Scientist: How does a small helical binder grip a surface that mixes arginines and polar loops with exposed hydrophobic side chains? That is the problem posed by this site on type-4 uracil-DNA glycosylase.

The target sequence is: MRLEDLAEEILRCEKCPLHLNRKRAVPGEGNPNSRIMFVGEAPGRNEDEMGRPFVGAAGKLLEELLISIGLRRQDVFITNVVKCRPPNNRDPRPEEIEACLPYLKAQIELIDPEILVPLGRHSVGVLLGRIGEISILRVRGKVYEVEVFGAIRKVLPTLHPAAALYNPRLKPLIREDFEKLKSLISSGLEGWF

The starting 81-residue minibinder is: SKEEEELEEALDEVAGAENDDYMLKKFKQVQKAKNKEEIVEVLKEMSKEDVELLYKIFKFSGDPNAKFYMKVIKEYLKLIQ

Predicted structure:
Amino acid sequence: MRLEDLAEEILRCEKCPLHLNRKRAVPGEGNPNSRIMFVGEAPGRNEDEMGRPFVGAAGKLLEELLISIGLRRQDVFITNVVKCRPPNNRDPRPEEIEACLPYLKAQIELIDPEILVPLGRHSVGVLLGRIGEISILRVRGKVYEVEVFGAIRKVLPTLHPAAALYNPRLKPLIREDFEKLKSLISSGLEGWF
Amino acid sequence: SKEEEELEEALDEVAGAENDDYMLKKFKQVQKAKNKEEIVEVLKEMSKEDVELLYKIFKFSGDPNAKFYMKVIKEYLKLIQ
């Protein structure tokens, strides 16, 4: 299966109730051969309307952070744990995550990224298999080498960019984490191309 | 530290706002309000659930005026219930 075929499958998905209120499913976008994949939690209002991930104010900050380390959106792959917007700004329910997770698994298997960057504690919990309380302030900025969907990958958690929009004191922390990402890319021979 | 513990708790409370530019817009409109009446005008445009979330966002924000905004929001919520 190609990544484009998977995206078409996601656009038509009815496997959980979230499809009932979405305007558009949001598969994700970017480099299909990316070394780096960013994983948020869920589409918001703008993402739902446009069918693209991270296109609101949080998305603009994400782009700024990428540019600061020499990357653009097209150099990475950006997606969410769930592909449809939950109603009323609620978090996705465990059964909704479970129903949608096979798509994230397939995306990770097809793209085969070296580095996963979960954005926020909920995405961290999903990728590390730790359902329950995650202290994002304790785990951010650390590189975890763990098995994610059949291969050992690096997981570098950080805060969701939206947190810095509400509390500007958090922006330096996210910036620090992106500098860590830059150093991980630079340490590989492949990163010199 | 006590400040870090409060921030961690507040981060959990605002998770629902992370992907919603509508909430960011409302947050900024309240920050620009010159008085209580202008804050209430913003709140009247919102659902009760979103007003409750906005309260938590200001608690999280570290805004120097957050306590004032939170007080107005709390008073508003009492009036509509």

Colleague: It has to cover the greasy patches while finding partners for any polar groups it buries. All the structures and binding effects we discuss are computed, not measured.

Scientist: The first trial is L24Y, in the binder's second helix. The leucine rests on target L165 and Y166, with a backbone hydrogen bond to Y166.

Colleague: That is expected to help. Tyrosine keeps those contacts and also reaches target A57, so the larger ring probably covers more surface. L24Y joins the parent sequence, our best design so far.

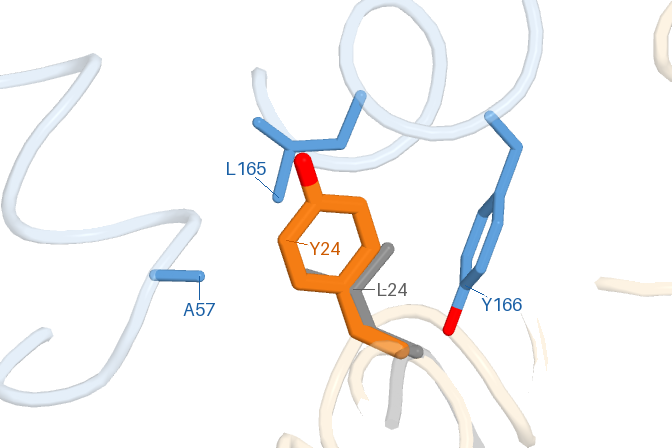
L24Y beside target A57, L165 and Y166, with the old side chain gray, the new one orange and target residues blue. These views use one predicted model apiece and draw its polar contacts as dashes; the text goes by what most predictions agree on, which may be fewer bonds.

Scientist: What about Y22E, in the same helix? The tyrosine only grazes target R45.

Colleague: It ranks about the same, so the parent sequence stays. Glutamate also just brushes R45, without forming a salt bridge. A nearby opposite charge is apparently not enough.

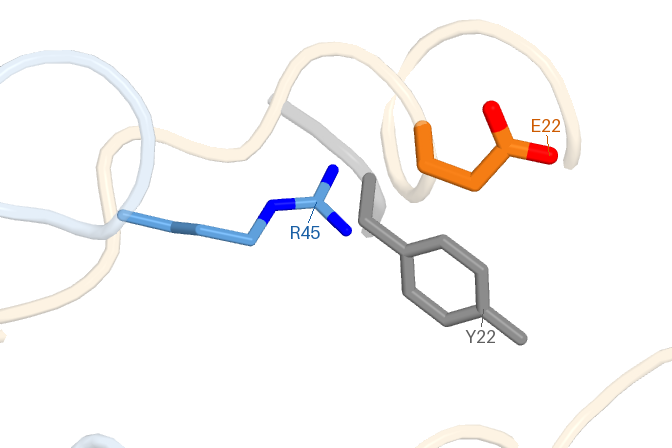
Y22E near target R45.

Scientist: Take N19H/Y24F. Binder loop residue N19 lies against target P43 and G44 and makes a backbone hydrogen bond with R45. Y24 touches A57, L165 and Y166.

Colleague: The modelled interface deteriorates. F24 keeps the tyrosine's contacts, while H19 trades the asparagine's for target A42, and binder D20 loses its salt bridge to R45. That points toward the loop, though neither swap is isolated.

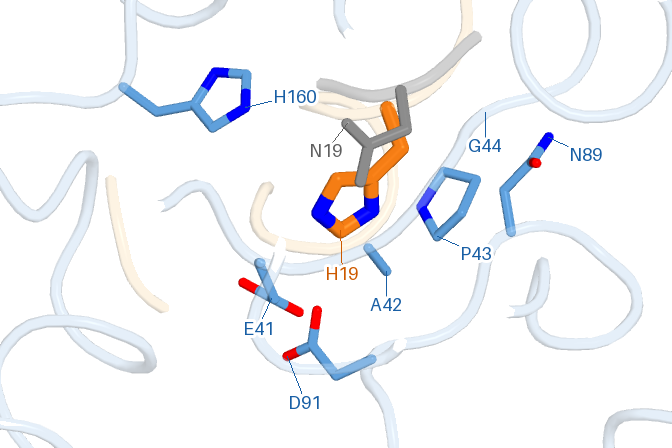
N19H near target A42, P43, G44 and H160.

Scientist: And N19L/F60S? Besides that loop asparagine, it changes F60 in the fourth helix, which nestles against target A163, Y166, N167 and L170.

Colleague: This is expected to be a much weaker binder. S60 retains only the backbone hydrogen bond to N167, L19 moves to target A162 and Y166, and the pose shifts. Losing the ring's packing is a plausible cause, but either swap could contribute.

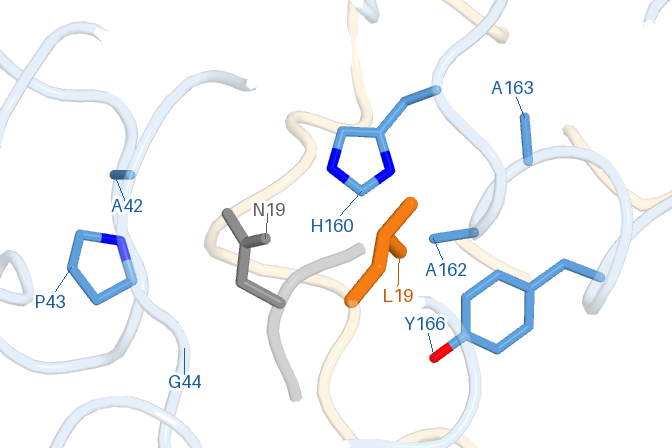
N19L near target P43, G44, A162 and Y166.

Scientist: Suppose F60Y alone, adding a hydroxyl to the ring in that patch?

Colleague: It is predicted to destabilize the complex. The backbone bond to target N167 survives, but the packing disappears. Perhaps the patch cannot accommodate the hydroxyl.

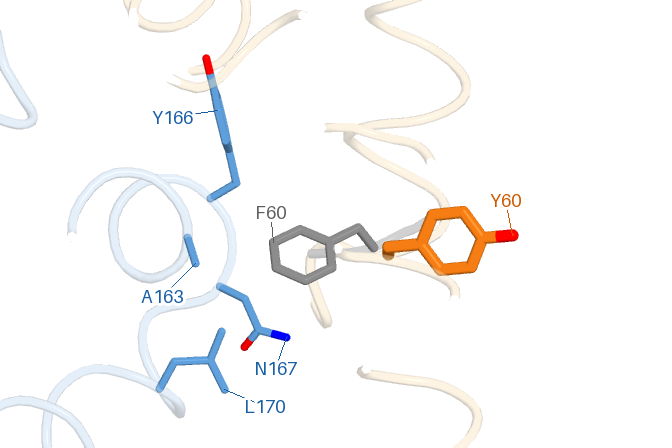
F60Y beside target A163, Y166, N167 and L170.

Scientist: Next is M23F/I57V. M23, in the second helix, skims target Y166, and I57, in the fourth, leans on it.

Colleague: The ranking hardly moves, and neither swap is kept. Both new side chains pack against Y166. A gain from one could mask a loss from the other, or both could be neutral.

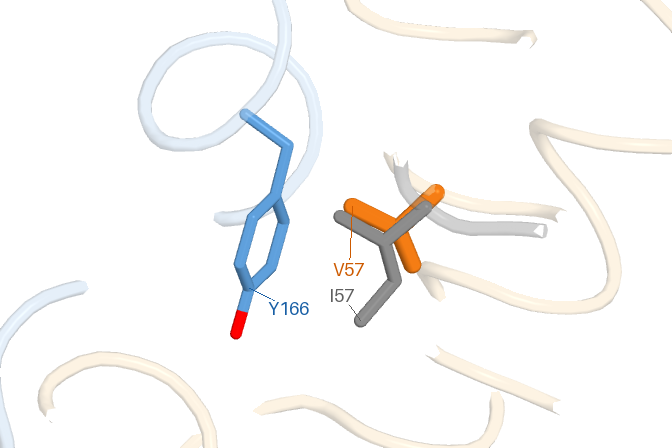
I57V beside target Y166.

Scientist: How does F60W fare, replacing the phenyl ring against target A163, Y166, N167 and L170?

Colleague: It ranks far worse. Tryptophan touches the same residues, so the contacts don't explain it. Alongside serine and tyrosine, it suggests a preference for phenylalanine's particular size and nonpolar character.

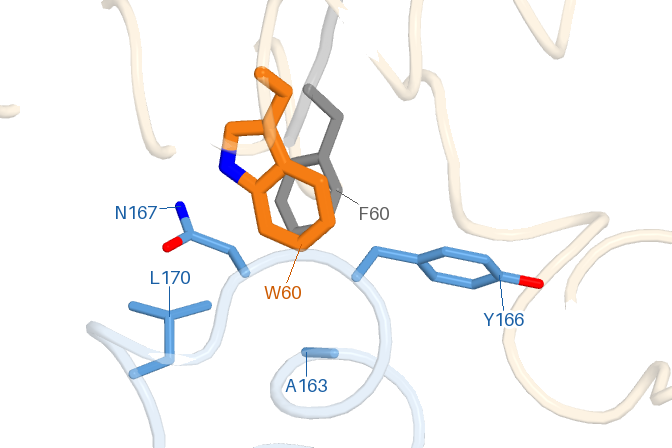
F60W beside target A163, Y166, N167 and L170.

Scientist: Consider D21N/L53Q. D21, in the second helix, touches target N46, G56 and A57, hydrogen bonding to N46 and the A57 backbone. L53, in the fourth, scarcely meets N89.

Colleague: The pair is expected to hurt badly. N21 keeps the bond to A57 but loses the one to N46, and Q53 has no lasting target contact. Aspartate may be the better hydrogen bond acceptor here, though a polar residue at 53 could also disturb the binder's fold.

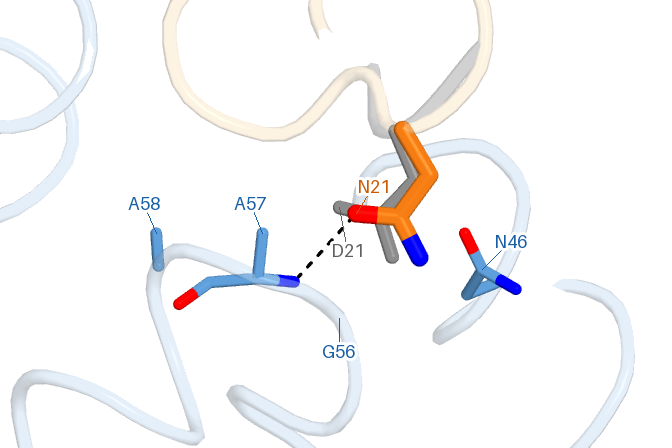
D21N among target N46, G56, A57 and A58.

Scientist: What does E18N do? This first-helix glutamate sits against target H160 and A162.

Colleague: The prediction is essentially unchanged, and the parent sequence stands. Asparagine has the same neighbours, so the charge seems dispensable. Binder D20 loses its salt bridge to R45 at no evident cost.

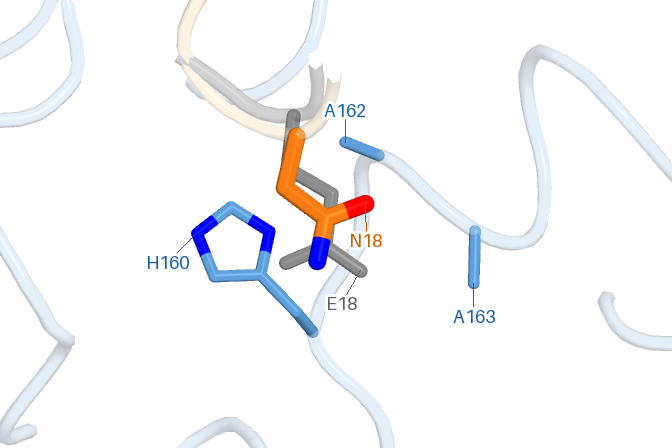
E18N beside target H160, A162 and A163.

Scientist: Then E8L/N19V. E8, in the first helix, contacts target S135 and L137 and hydrogen bonds to the backbone of I136 and L137. N19 is still by P43, G44 and R45.

Colleague: A weaker binder is expected. L8 touches only L137, V19 moves to A162, and the pose shifts. Both positions give up hydrogen bonds, which may explain it, but their shares cannot be separated.

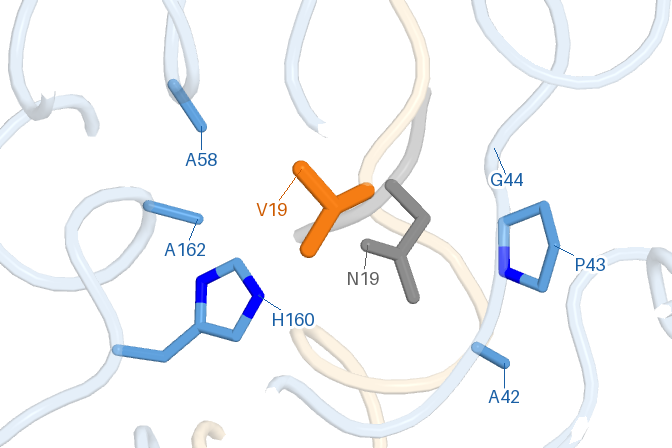
N19V near target P43, G44, H160 and A162.

Scientist: And E8R by itself, reversing the charge beside target S135, I136 and L137?

Colleague: The modelled interface deteriorates sharply, despite a new salt bridge from binder E5 to target R138. R8 touches only S135. A carboxylate can accept hydrogen bonds from backbone NH groups, which neither arginine nor leucine side chains can, and that is probably glutamate's value here.

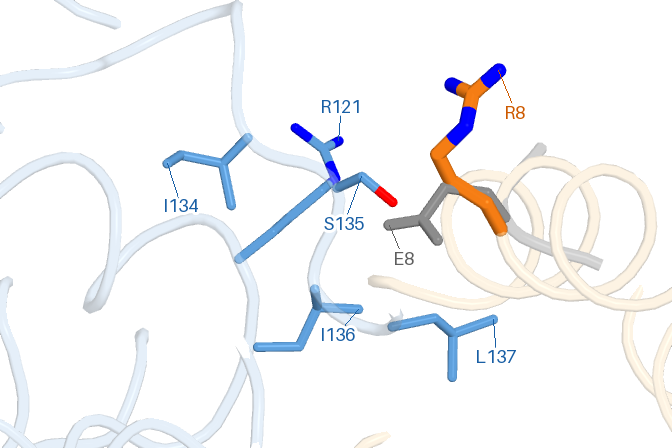
E8R near target S135, I136 and L137.

Scientist: What about E4D, early in the first helix, where the glutamate has only glancing contact with target L137?

Colleague: It is expected to make little difference and is not kept. Aspartate is just as peripheral. The D20 salt bridge again vanishes without an apparent penalty.

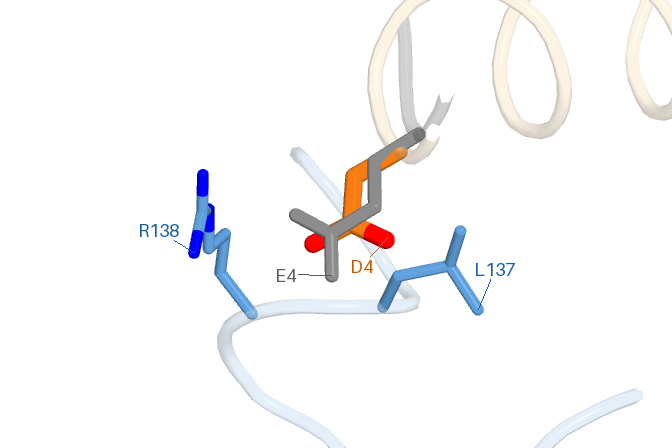
E4D near target L137 and R138.

Scientist: How about E18M, at the glutamate against target H160 and A162?

Colleague: That is predicted to stabilize the complex. Methionine packs against A162, A163 and Y166 and makes a backbone hydrogen bond to Y166, while binder A17 lets go of that tyrosine. Since asparagine was neutral, the gain likely comes from hydrophobic reach rather than charge removal. E18M enters the parent sequence.

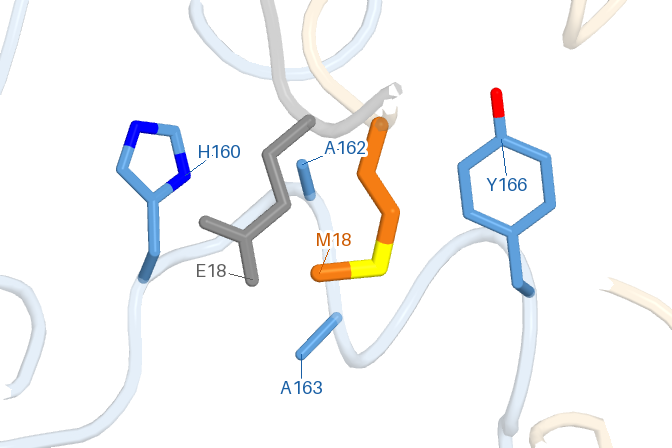
E18M beside target H160, A162, A163 and Y166.

Scientist: Now A15E/I57F. A15, in the first helix, is just within reach of target D91, and I57 rests on Y166.

Colleague: The modelled interface improves, and both swaps are carried forward. E15 forms a salt bridge with target R121 and a hydrogen bond to its backbone, while F57 stays against Y166. Charge pairing, aromatic packing or both could be responsible.

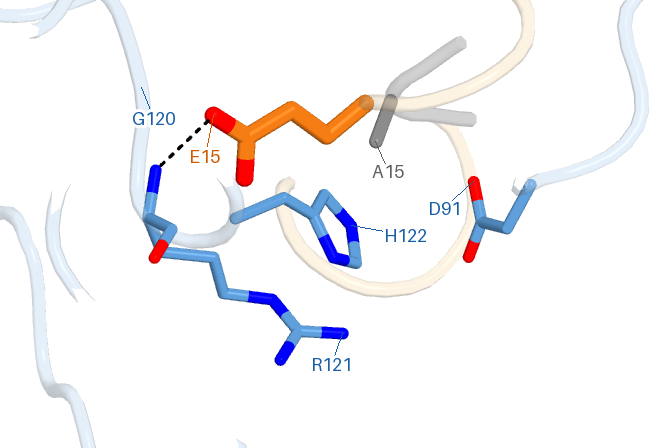
A15E near target D91, G120, R121 and H122.

Scientist: And F27E? That second-helix phenylalanine also lies against target Y166.

Colleague: It ranks far worse. Glutamate hardly reaches Y166, and contacts rearrange around binder residues 19 to 21. A charge is probably a poor substitute within the hydrophobic cluster around that tyrosine.

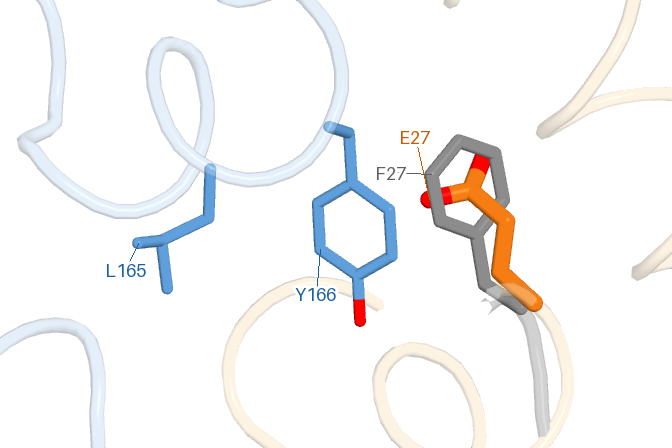
F27E near target L165 and Y166.

Scientist: Which design comes out best overall?

Colleague: The one carrying A15E/E18M/L24Y/I57F. It ranks far better than the start, and its interface is predicted with confidence.

Its sequence is: SKEEEELEEALDEVEGAMNDDYMYKKFKQVQKAKNKEEIVEVLKEMSKEDVELLYKFFKFSGDPNAKFYMKVIKEYLKLIQ

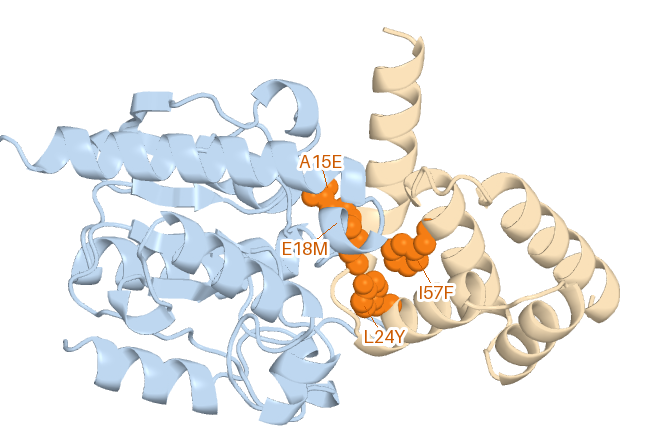
The final complex, with the target pale blue, the binder pale orange and side chains that differ from the start as orange spheres.

Scientist: So what does this target want from a binder?

Colleague: The predictions favor hydrophobic and aromatic side chains around target Y166, supplied by binder M18, Y24, F27, F57 and F60. Position 60 does best as phenylalanine, with even other aromatics ranking lower.

Around that cluster, they favor well-placed polar groups: E8 by the target backbone near I136, E15 with R121, and D21 with N46, although the evidence for the last two comes from paired swaps. Binder D12 also pairs with R121 and L7 covers L137, but neither is varied. N19, which ends up bonded to target E47, looks worth keeping, with the caveat that it never changes alone.

The things to avoid are a positive charge at binder position 8, a carboxylate at 27, and nonpolar replacements for hydrogen-bonding residues. Little gain is predicted from the swaps at fringe positions 4 and 22.